# Pairing strands with an Exiguobacterium metallo-hydrolase

Exposed β-strands pose a double problem: a partner must satisfy their backbone hydrogen bonds while fitting its side chains among theirs. On this M20/M25/M40 family metallo-hydrolase from Exiguobacterium, those side chains are largely hydrophobic, with charged groups nearby. The starting 73-residue minibinder pairs two strands with the target and lays a helix alongside.

Target sequence: MTADRAGIAAILELMERIPATDFRGTIKLAFSIEEEIGCRGAELMDASFLEDVDAAIVFDRRGTRDIVTGCHVEFDFCETAFGACFEQAGMLSDMPNWRTTRYGGSSDTKLFALRAIPAVNLSVGYLHEHTDFEQVDFAATLETVRLVETLLHHRLLERYFAEQTKNPTLGGYTE

Starting binder: MAELRAILDRPKKKFRAIIQYGDLDYEEVEEIADNLIEKFEEAGYEVESSLDYDDDDGIEIEIDFDSEEEEEQ

Predicted complex (target, then binder):
């Protein structure tokens, strides 16, 4: 299995853990085919599948403990408070160094945001991608699983959306 | 009390998240999908899926973790 399967391993392990959490809701999984077109599954995804989706989580960032919230300074995938939910999940699970970064390049993540679905791309532990020394740090992969498990268990995104409805300015500002 | 009720009365209380990954070949997607669907259906979850092989589509799986299925506890 190559480094591009670290995201799949994380997703499969996460799905194993969700039943034991307090998460209530629907998880949609999308697995796309054919990278060589330059289109991720999000570009070809049926609009009806995305209907009523509140949030997107992409498992395709290299390294460890990155929460990618944008494509450089030109495009945000989500509001700052949305990304902060993932940092909070890190603190709650004794991983306080999960950090948001705007310096990402995942086109799939951008495509969700273009459809008004806030999104992040999470590190899944691969290193030296596109080289003969491509590696996967499975401990990092499991950290990402724990992050999202914690996020869902504490319903942090649901609380984020409830606060947005009640206090519209809260989502774009922190003191 | 009224503020808590307003949060709980949000239309479509079910939170819906999508988890996406690409770069798989055709047989890998089919195998992963079949295993996920079988596992969760055997555990009693509501699972919907589509397999669309019309080119570059993939598989889409929807799993409900609805509390209503758990009220028999």
């Amino acid at each position: 299995m190559t480094a591009d399967r670290a995201g799949i391993a994380a997703i499969l392990e996460l799905m194993e853990r969700i039943p034991a959490t307090d998460f209530r809701g629907t998880i949609k999984l999308a697995f796309s085919i054919e990278e060589e077109i330059g289109c991720r599954g999000a570009e070809l995804m049926d609009a009806s599948f995305l209907e009523d989706v509140d949030a997107a989580i992409v498992f395709d960032r290299r390294g460890t403990r990155d929460i990618v919230t944008g494509c450089h300074v030109e495009f945000d995938f989500c509001e700052t408070a949305f990304g902060a939910c993932f940092e909070q999940a890190g603190m709650l699970s004794d991983m306080p160094n999960w950090r948001t970064t705007r310096y990402g390049g995942s086109s799939d993540t951008k495509l969700f945001a273009l459809r008004a679905i806030p999104a992040v791309n999470l590190s899944v532990g691969y290193l030296h991608e596109h080289t003969d020394f491509e590696q996967v740090d499975f401990a990092a992969t499991l950290e990402t699983v724990r992050l999202v498990e914690t996020l869902l268990h504490h319903r942090l995104l649901e609380r984020y959306f409830a606060e947005q409805t009640k206090n519209p300015t809260l989502g774009g500002y922190t003191e | 009390m009224a503020e808590l009720r307003a949060i709980l009365d949000r239309p479509k209380k079910k939170f819906r998240a999508i988890i996406q990954y690409g770069d798989l070949d055709y047989e890998e997607v089919e195998e992963i999908a079949d295993n996920l669907i079988e596992k969760f259906e055997e555990a009693g979850y509501e699972v919907e899926s589509s397999l669309d092989y019309d080119d570059d589509d993939g598989i889409e799986i929807e799993i409900d973790f609805d509390s209503e299925e758990e009220e028999e506890q």

All structures and outcomes here are computed, and no binder has been made or assayed. Each candidate is compared with the incumbent, the best design so far. Changes are always in the binder, and contact partners belong to the target.

## Glutamine in place of Asp23

Asp23, on the binder's first strand, lies near the like charges of target Asp4, Glu35 and Asp60. The change is predicted to be neutral. The pose shifts and glutamine rests against Asp4, but removing the charge apparently is not enough.

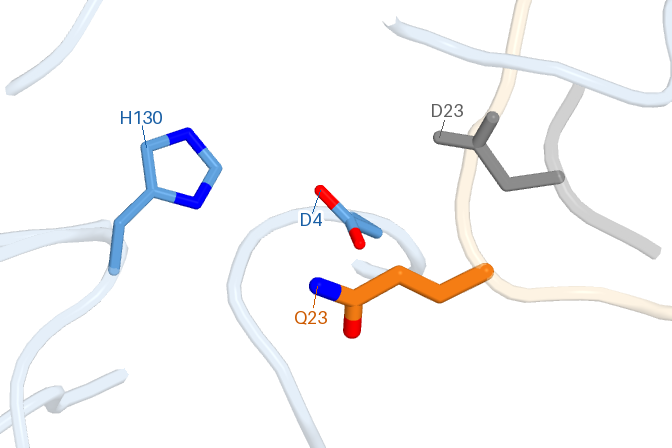
Glutamine in place of Asp23 near target Asp4 and His130, with the old side chain gray, the new orange and target residues blue. Each close-up shows one of several predicted models, with close polar atoms joined by dashes; the text counts only contacts that most of the models share.

## Arginine in place of Lys12, leucine in place of Ile19, glutamate in place of Asp23

Lys12 has no steady partner, Ile19 touches target Ile11, Leu29 and Phe59, and Asp23 faces acids. The candidate comes out level. Arg12 gains a salt bridge to Glu158, perhaps offset by Leu19 retaining only Leu29; Glu23 makes scant contact.

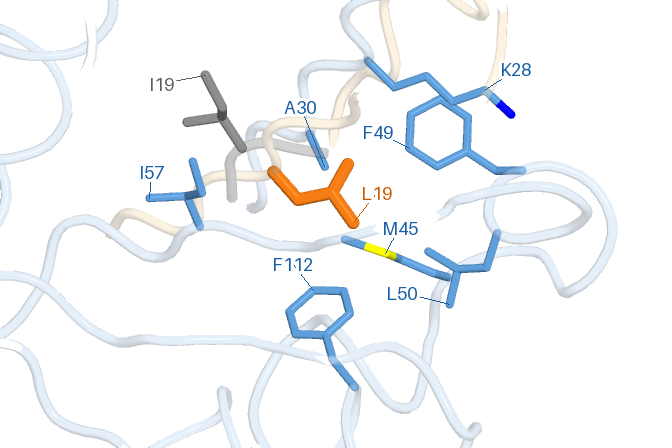
Leucine in place of Ile19, with target Lys28, Ala30 and Ile57.

## Phenylalanine in place of Leu24

Loop residue Leu24 touches target Ile8 and bonds through its backbone to Ser32. By the score, little changes. The ring reaches Asp4 as well as Ile8, but the backbone bond disappears and the binder's helix loses some packing against Phe31.

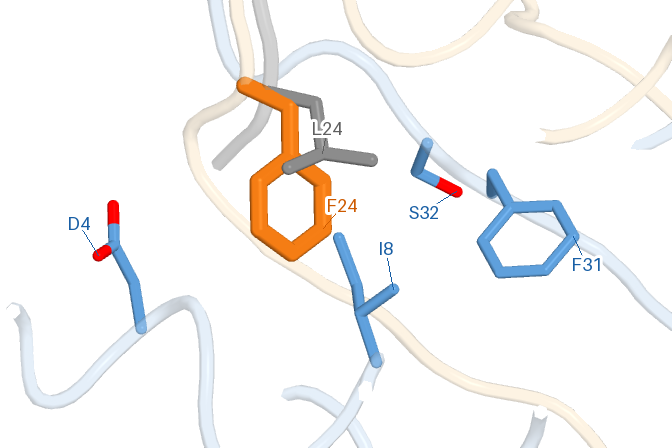
Phenylalanine in place of Leu24, with target Asp4, Ile8 and Phe31.

## Lysine in place of Glu3, glutamate in place of Ile18, alanine in place of Ile63

Glu3 is free, Ile18 nestles among target Met45, Phe49, Leu50, Val53 and Phe112, and Ile63, on the third strand, pairs with Ile27. This candidate is expected to be a far weaker binder, and no reliable pose emerges. Burying a carboxylate at position 18 is a plausible cause, though trimming Ile63 may contribute.

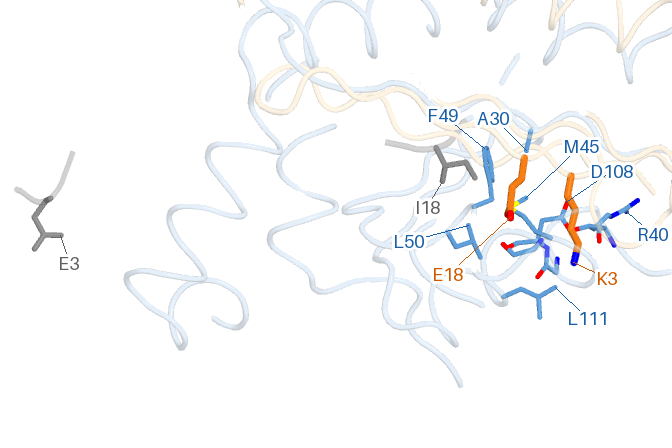
Glutamate in place of Ile18 and lysine in place of Glu3, overlaid on the earlier pose with target Met45, Phe49 and Leu50.

## Lysine in place of Leu8

Leu8 lies in a loop with no lasting target contact. The candidate comes out ahead in the prediction and becomes the incumbent. Lysine has no partner either, and binder Leu36 merely trades Phe31 for Leu29, so the contacts leave the gain unexplained.

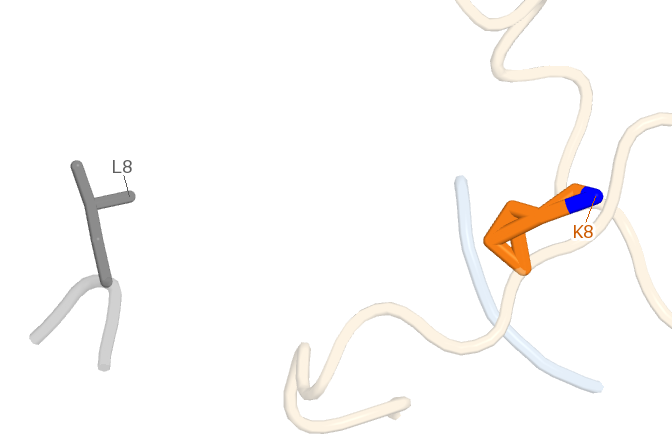
Lysine in place of Leu8, with no target residue near enough to draw.

## Glutamine in place of Arg16 and Phe65, threonine in place of Leu24, histidine in place of Val29

Arg16 forms a salt bridge with target Asp52 but sits near Lys28. Leu24 and Val29 touch Phe31, while Phe65 covers Met15, Ile18, Pro19, Phe23 and Ile27. Together the changes are predicted to be neutral. Gln16 hydrogen-bonds to Lys28 and His29 keeps Phe31, while Thr24 and Gln65 scarcely reach the target. New packing by binder Tyr21 may compensate.

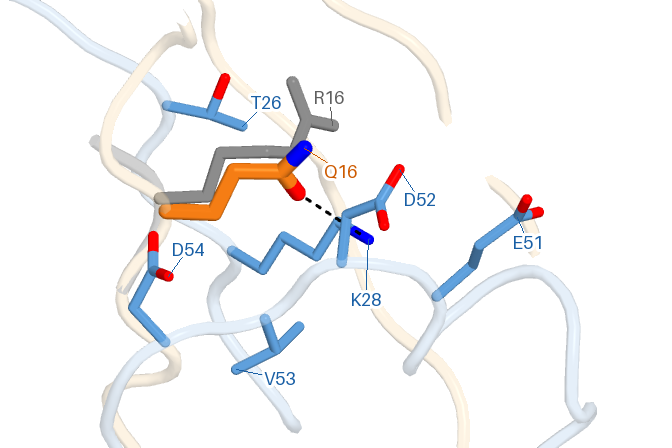
Glutamine in place of Arg16, with target Thr26, Lys28 and Asp52.

## Asparagine in place of Arg16, serine in place of Gly22

Arg16 engages target Thr26 and Asp52, and Gly22 grazes Ser32 and Asp108. The prediction again shows a tie. Asn16 loses the salt bridge but keeps backbone bonds to Asp54, and Ser22 meets Ser32. The arginine's charge seems dispensable.

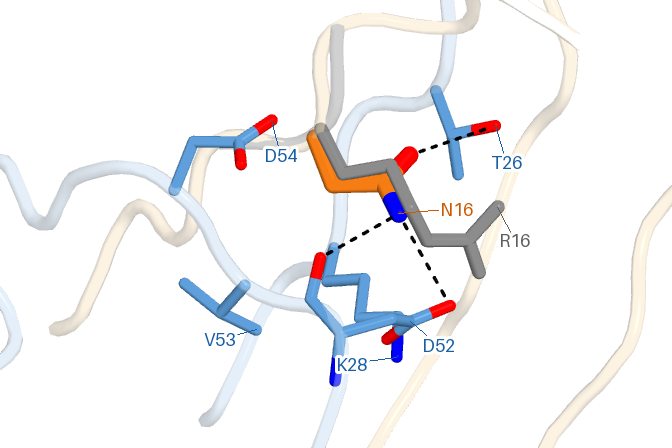
Asparagine in place of Arg16, with target Thr26, Asp52 and Asp54.

## Arginine in place of Ile63

Ile63 contacts the target through backbone pairing with Ile27. This single change is predicted to be severely deleterious, leaving no dependable pose. Isoleucine favors strands and may support the fold or the pairing in a way that a long, charged side chain cannot.

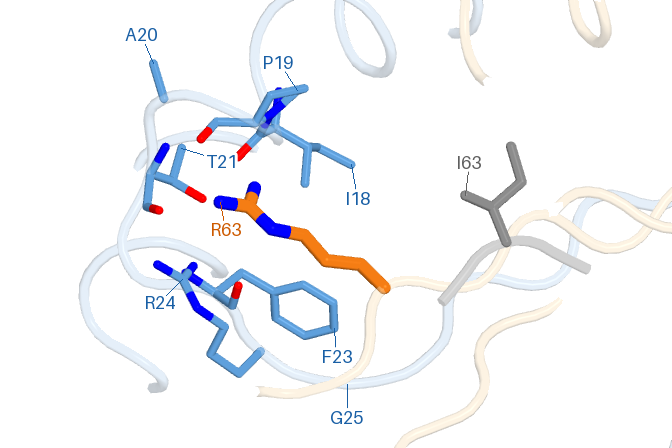
Arginine in place of Ile63, overlaid on the earlier pose with target Ile18, Pro19 and Phe23.

## Leucine in place of Ala17 and Ile61, methionine in place of Glu28 and Phe40

Ala17 pairs with target Thr26 and Lys28, and Ile61 with Leu29. Glu28 forms a salt bridge with Arg5, and Phe40 touches Met15. The candidate is neither superior nor inferior by the score. Leu17 adds packing on Ile27, Ala55, Ala56 and Ile57, possibly balanced by Met28 forfeiting the salt bridge. Met40 and Leu61 stay with Met15 and Leu29.

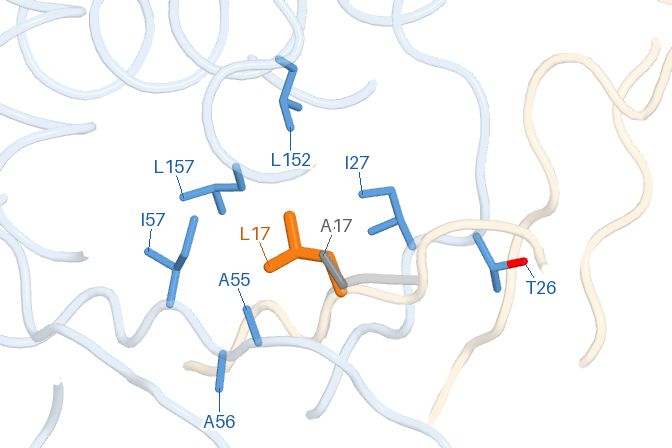
Leucine in place of Ala17, with target Ile27, Ala55 and Ile57.

## Lysine in place of Asp23, isoleucine in place of Val29

Asp23 now lies against target Glu34, and Val29 touches Phe31 and Ile33. No change in binding is expected. Both replacements keep the same partners, and Lys23 forms no salt bridge, which may be why reversing the charge brings nothing.

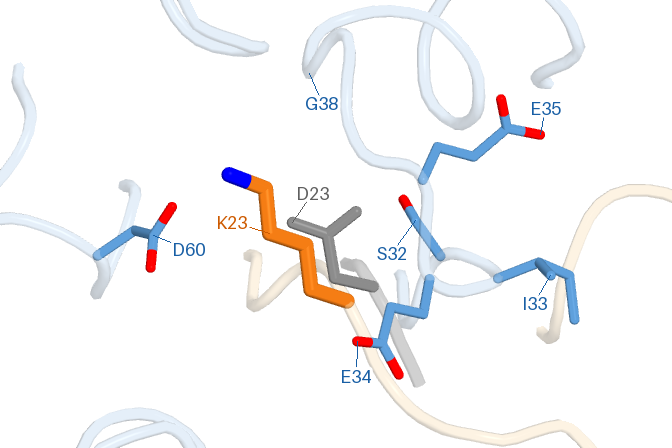
Lysine in place of Asp23, with target Ser32, Glu34 and Glu35.

## Tyrosine in place of Phe15, phenylalanine in place of Val29, tryptophan in place of Phe65, glutamate in place of Ser67

Phe15 sits among target Phe23, Leu157 and Phe161. Val29 and Phe65 also cover hydrophobic surface, whereas Ser67 is free. The candidate falls far behind in the prediction and finds no convincing pose. Three enlarged side chains may overcrowd the interface, but none can be blamed individually.

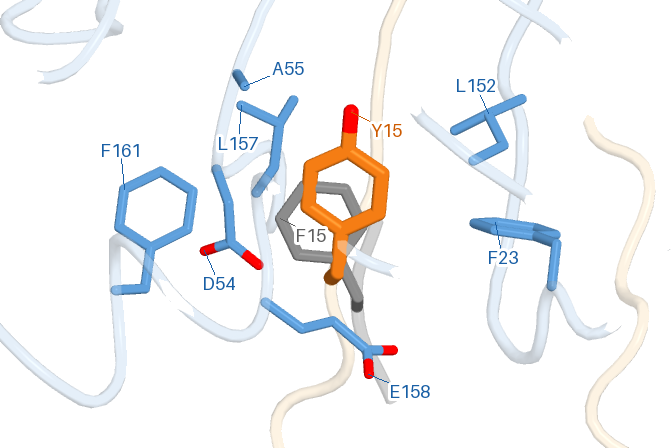
Tyrosine in place of Phe15, with target Phe23, Leu157 and Phe161.

## Tyrosine in place of Leu4, valine in place of Asp23

Leu4 has no steady partner, and Asp23 abuts target Glu34. The pair is predicted to be beneficial and is carried forward. Tyr4 stays free, while Val23 touches Asp4, Ile8 and Ile33 and extends backbone pairing to Glu34. A strand-favoring, nonpolar residue may suit this spot better than the polar ones tried, although valine is not tested alone.

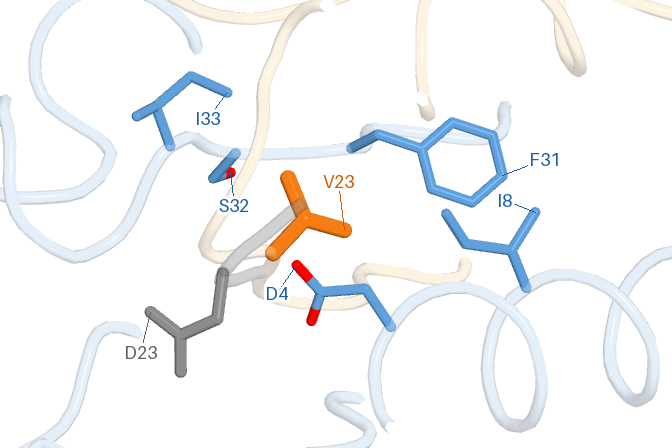
Valine in place of Asp23, with target Asp4, Ile8 and Ile33.

## Methionine in place of Glu62, glutamate in place of Asp64

Glu62 lies across target Thr26 and Lys28, and Asp64 hydrogen-bonds to Thr26. The candidate is inferior by the score. These contacts persist, but binder Gln20 loses its hydrogen bond to Ser32 and Tyr21 loses some packing. Removing an acid beside Lys28 may also matter.

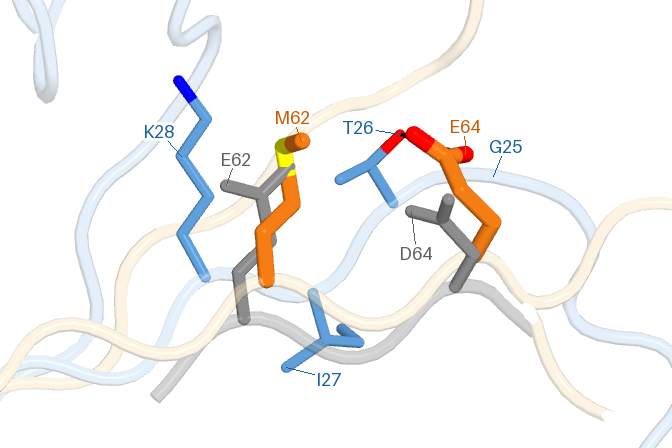
Methionine in place of Glu62 and glutamate in place of Asp64, with target Thr26 and Lys28.

## Glutamine in place of Asp25, tryptophan in place of Lys39, valine in place of Glu60

Asp25 bonds through its backbone to target Asp4, Lys39 forms a salt bridge with Glu16, and Glu60 touches Phe49. A much weaker binder is expected. Val60 adds Ala30, but Gln25 and Trp39 lose their partners, and binder residues 21 and 23 stop pairing with Ser32. The lost polar anchors probably outweigh the added packing.

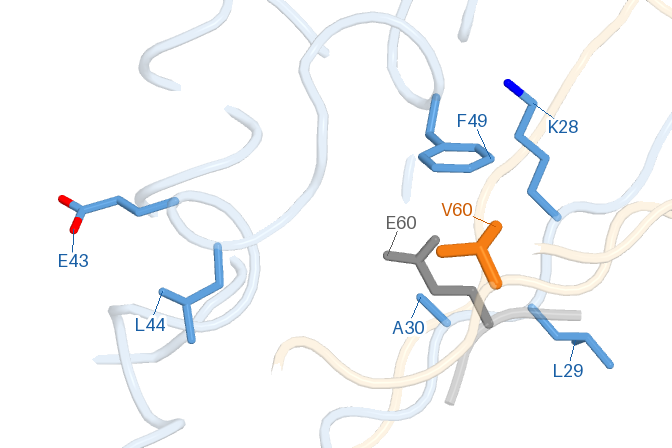
Valine in place of Glu60, with target Ala30 and Phe49.

## Aspartate in place of Ile18, tyrosine in place of Ile19, leucine in place of Asp57

Ile18 and Ile19 fill hydrophobic sites on opposite faces of their strand, while Asp57 brushes target Ile33. The combination is predicted to be deleterious. The pose shifts, putting Asp18 near the like charge of Asp108, Tyr19 against Gly7 and Ile8, and Leu57 against Leu44. The strand seems to slip out of register, perhaps because an acid cannot fill the site at 18.

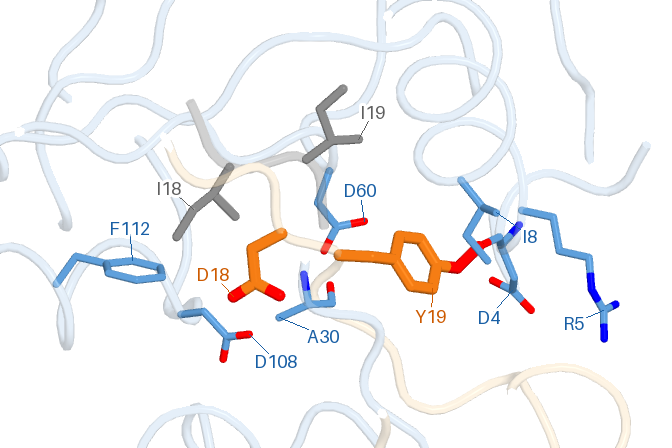
Aspartate in place of Ile18 and tyrosine in place of Ile19, with target Ile8, Asp108 and Phe112.

## Lysine in place of Gly22 and Leu24, asparagine in place of Glu69

Gly22 skims target Asp4 and Glu34, Leu24 rests on Glu134, and Glu69 is free. Superior by the score, this candidate becomes the incumbent. Lys22 lies against Glu34, Lys24 forms salt bridges with Glu34 and Glu134, and Asn69 remains free. Positive charge likely complements this acidic edge.

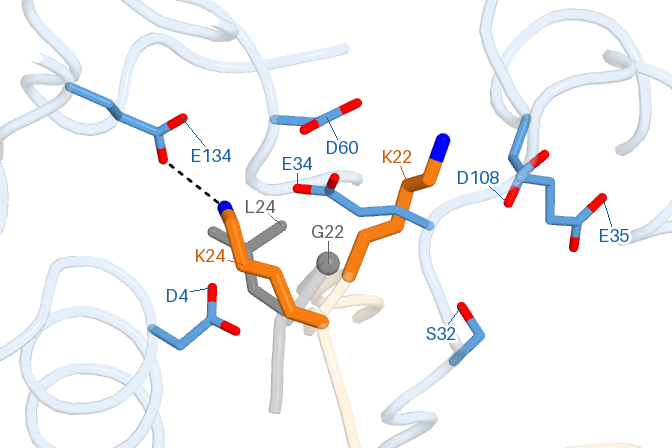
Lysine in place of Gly22 and Leu24, with target Asp4, Glu34 and Glu134.

## Isoleucine in place of Ala17 and Tyr21, leucine in place of Ile19, phenylalanine in place of Gln20

Ala17 offers only backbone pairing, and Ile19 touches target Ile27, Leu29 and Phe59. Gln20 hydrogen-bonds to Ser32 and Asp108, and Tyr21 to Ala3 and Tyr126. The candidate is expected to be a stronger binder, and all four changes are kept. Ile17 reaches Phe23, Ala55 and Ile57, Leu19 adds Ile57, Phe20 spans Met45, Val58 and Phe112, and Ile21 retains Ile11, Phe31 and Phe59. With backbone pairing intact, their combined hydrophobic packing apparently outweighs the lost side-chain hydrogen bonds.

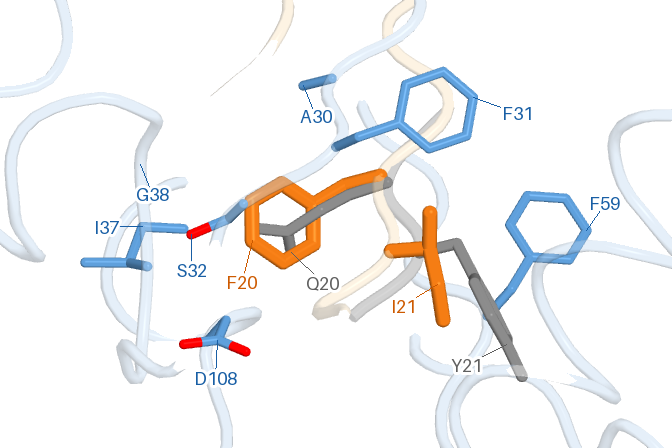
Isoleucine in place of Tyr21 and phenylalanine in place of Gln20, with target Phe31, Phe59 and Asp108.

## What the target asks of a binder

This last candidate is the best overall, far ahead of the start in the prediction and with a confidently modelled interface.

Final binder: MAEYRAIKDRPKKKFRIILFIKVKDYEEVEEIADNLIEKFEEAGYEVESSLDYDDDDGIEIEIDFDSENEEEQ

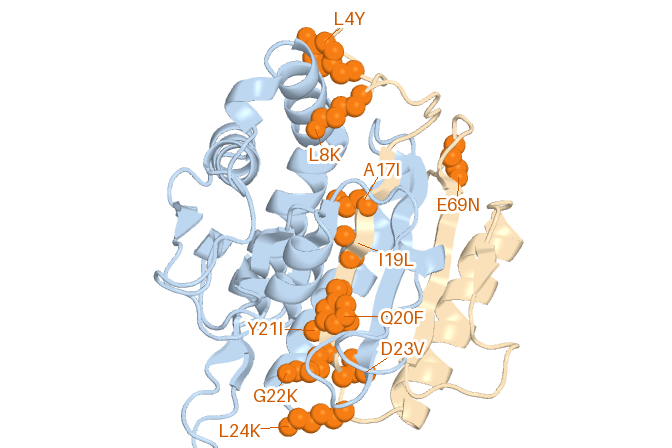
The final complex, with the target pale blue, the binder pale orange and side chains that differ from the start as orange spheres.

The predictions favor a hydrophobic binder strand paired on both edges, with target residues 26–34 and 54–59. Phe15, aliphatic residues at 17, 18, 19, 21 and 23, and phenylalanine at 20 supply its packing. Binder residues 59–65 pair along the other edge of target residues 25–31, and Ile63 is best retained.

Around this core, the favored designs keep binder Lys39 by target Glu16 and acids at 62 and 64 by Thr26 and Lys28. Lysines at 22 and 24 seem to suit the acidic edge, although the salt bridges of Lys24 do not persist in the final model. Position 16 tolerates neutral amides.

The predictions argue against arginine at 63 and, less directly because other changes accompany them, against acids at 18, simultaneous enlargement of 15, 29 and 65, and trading polar anchors at the rim for hydrophobic bulk.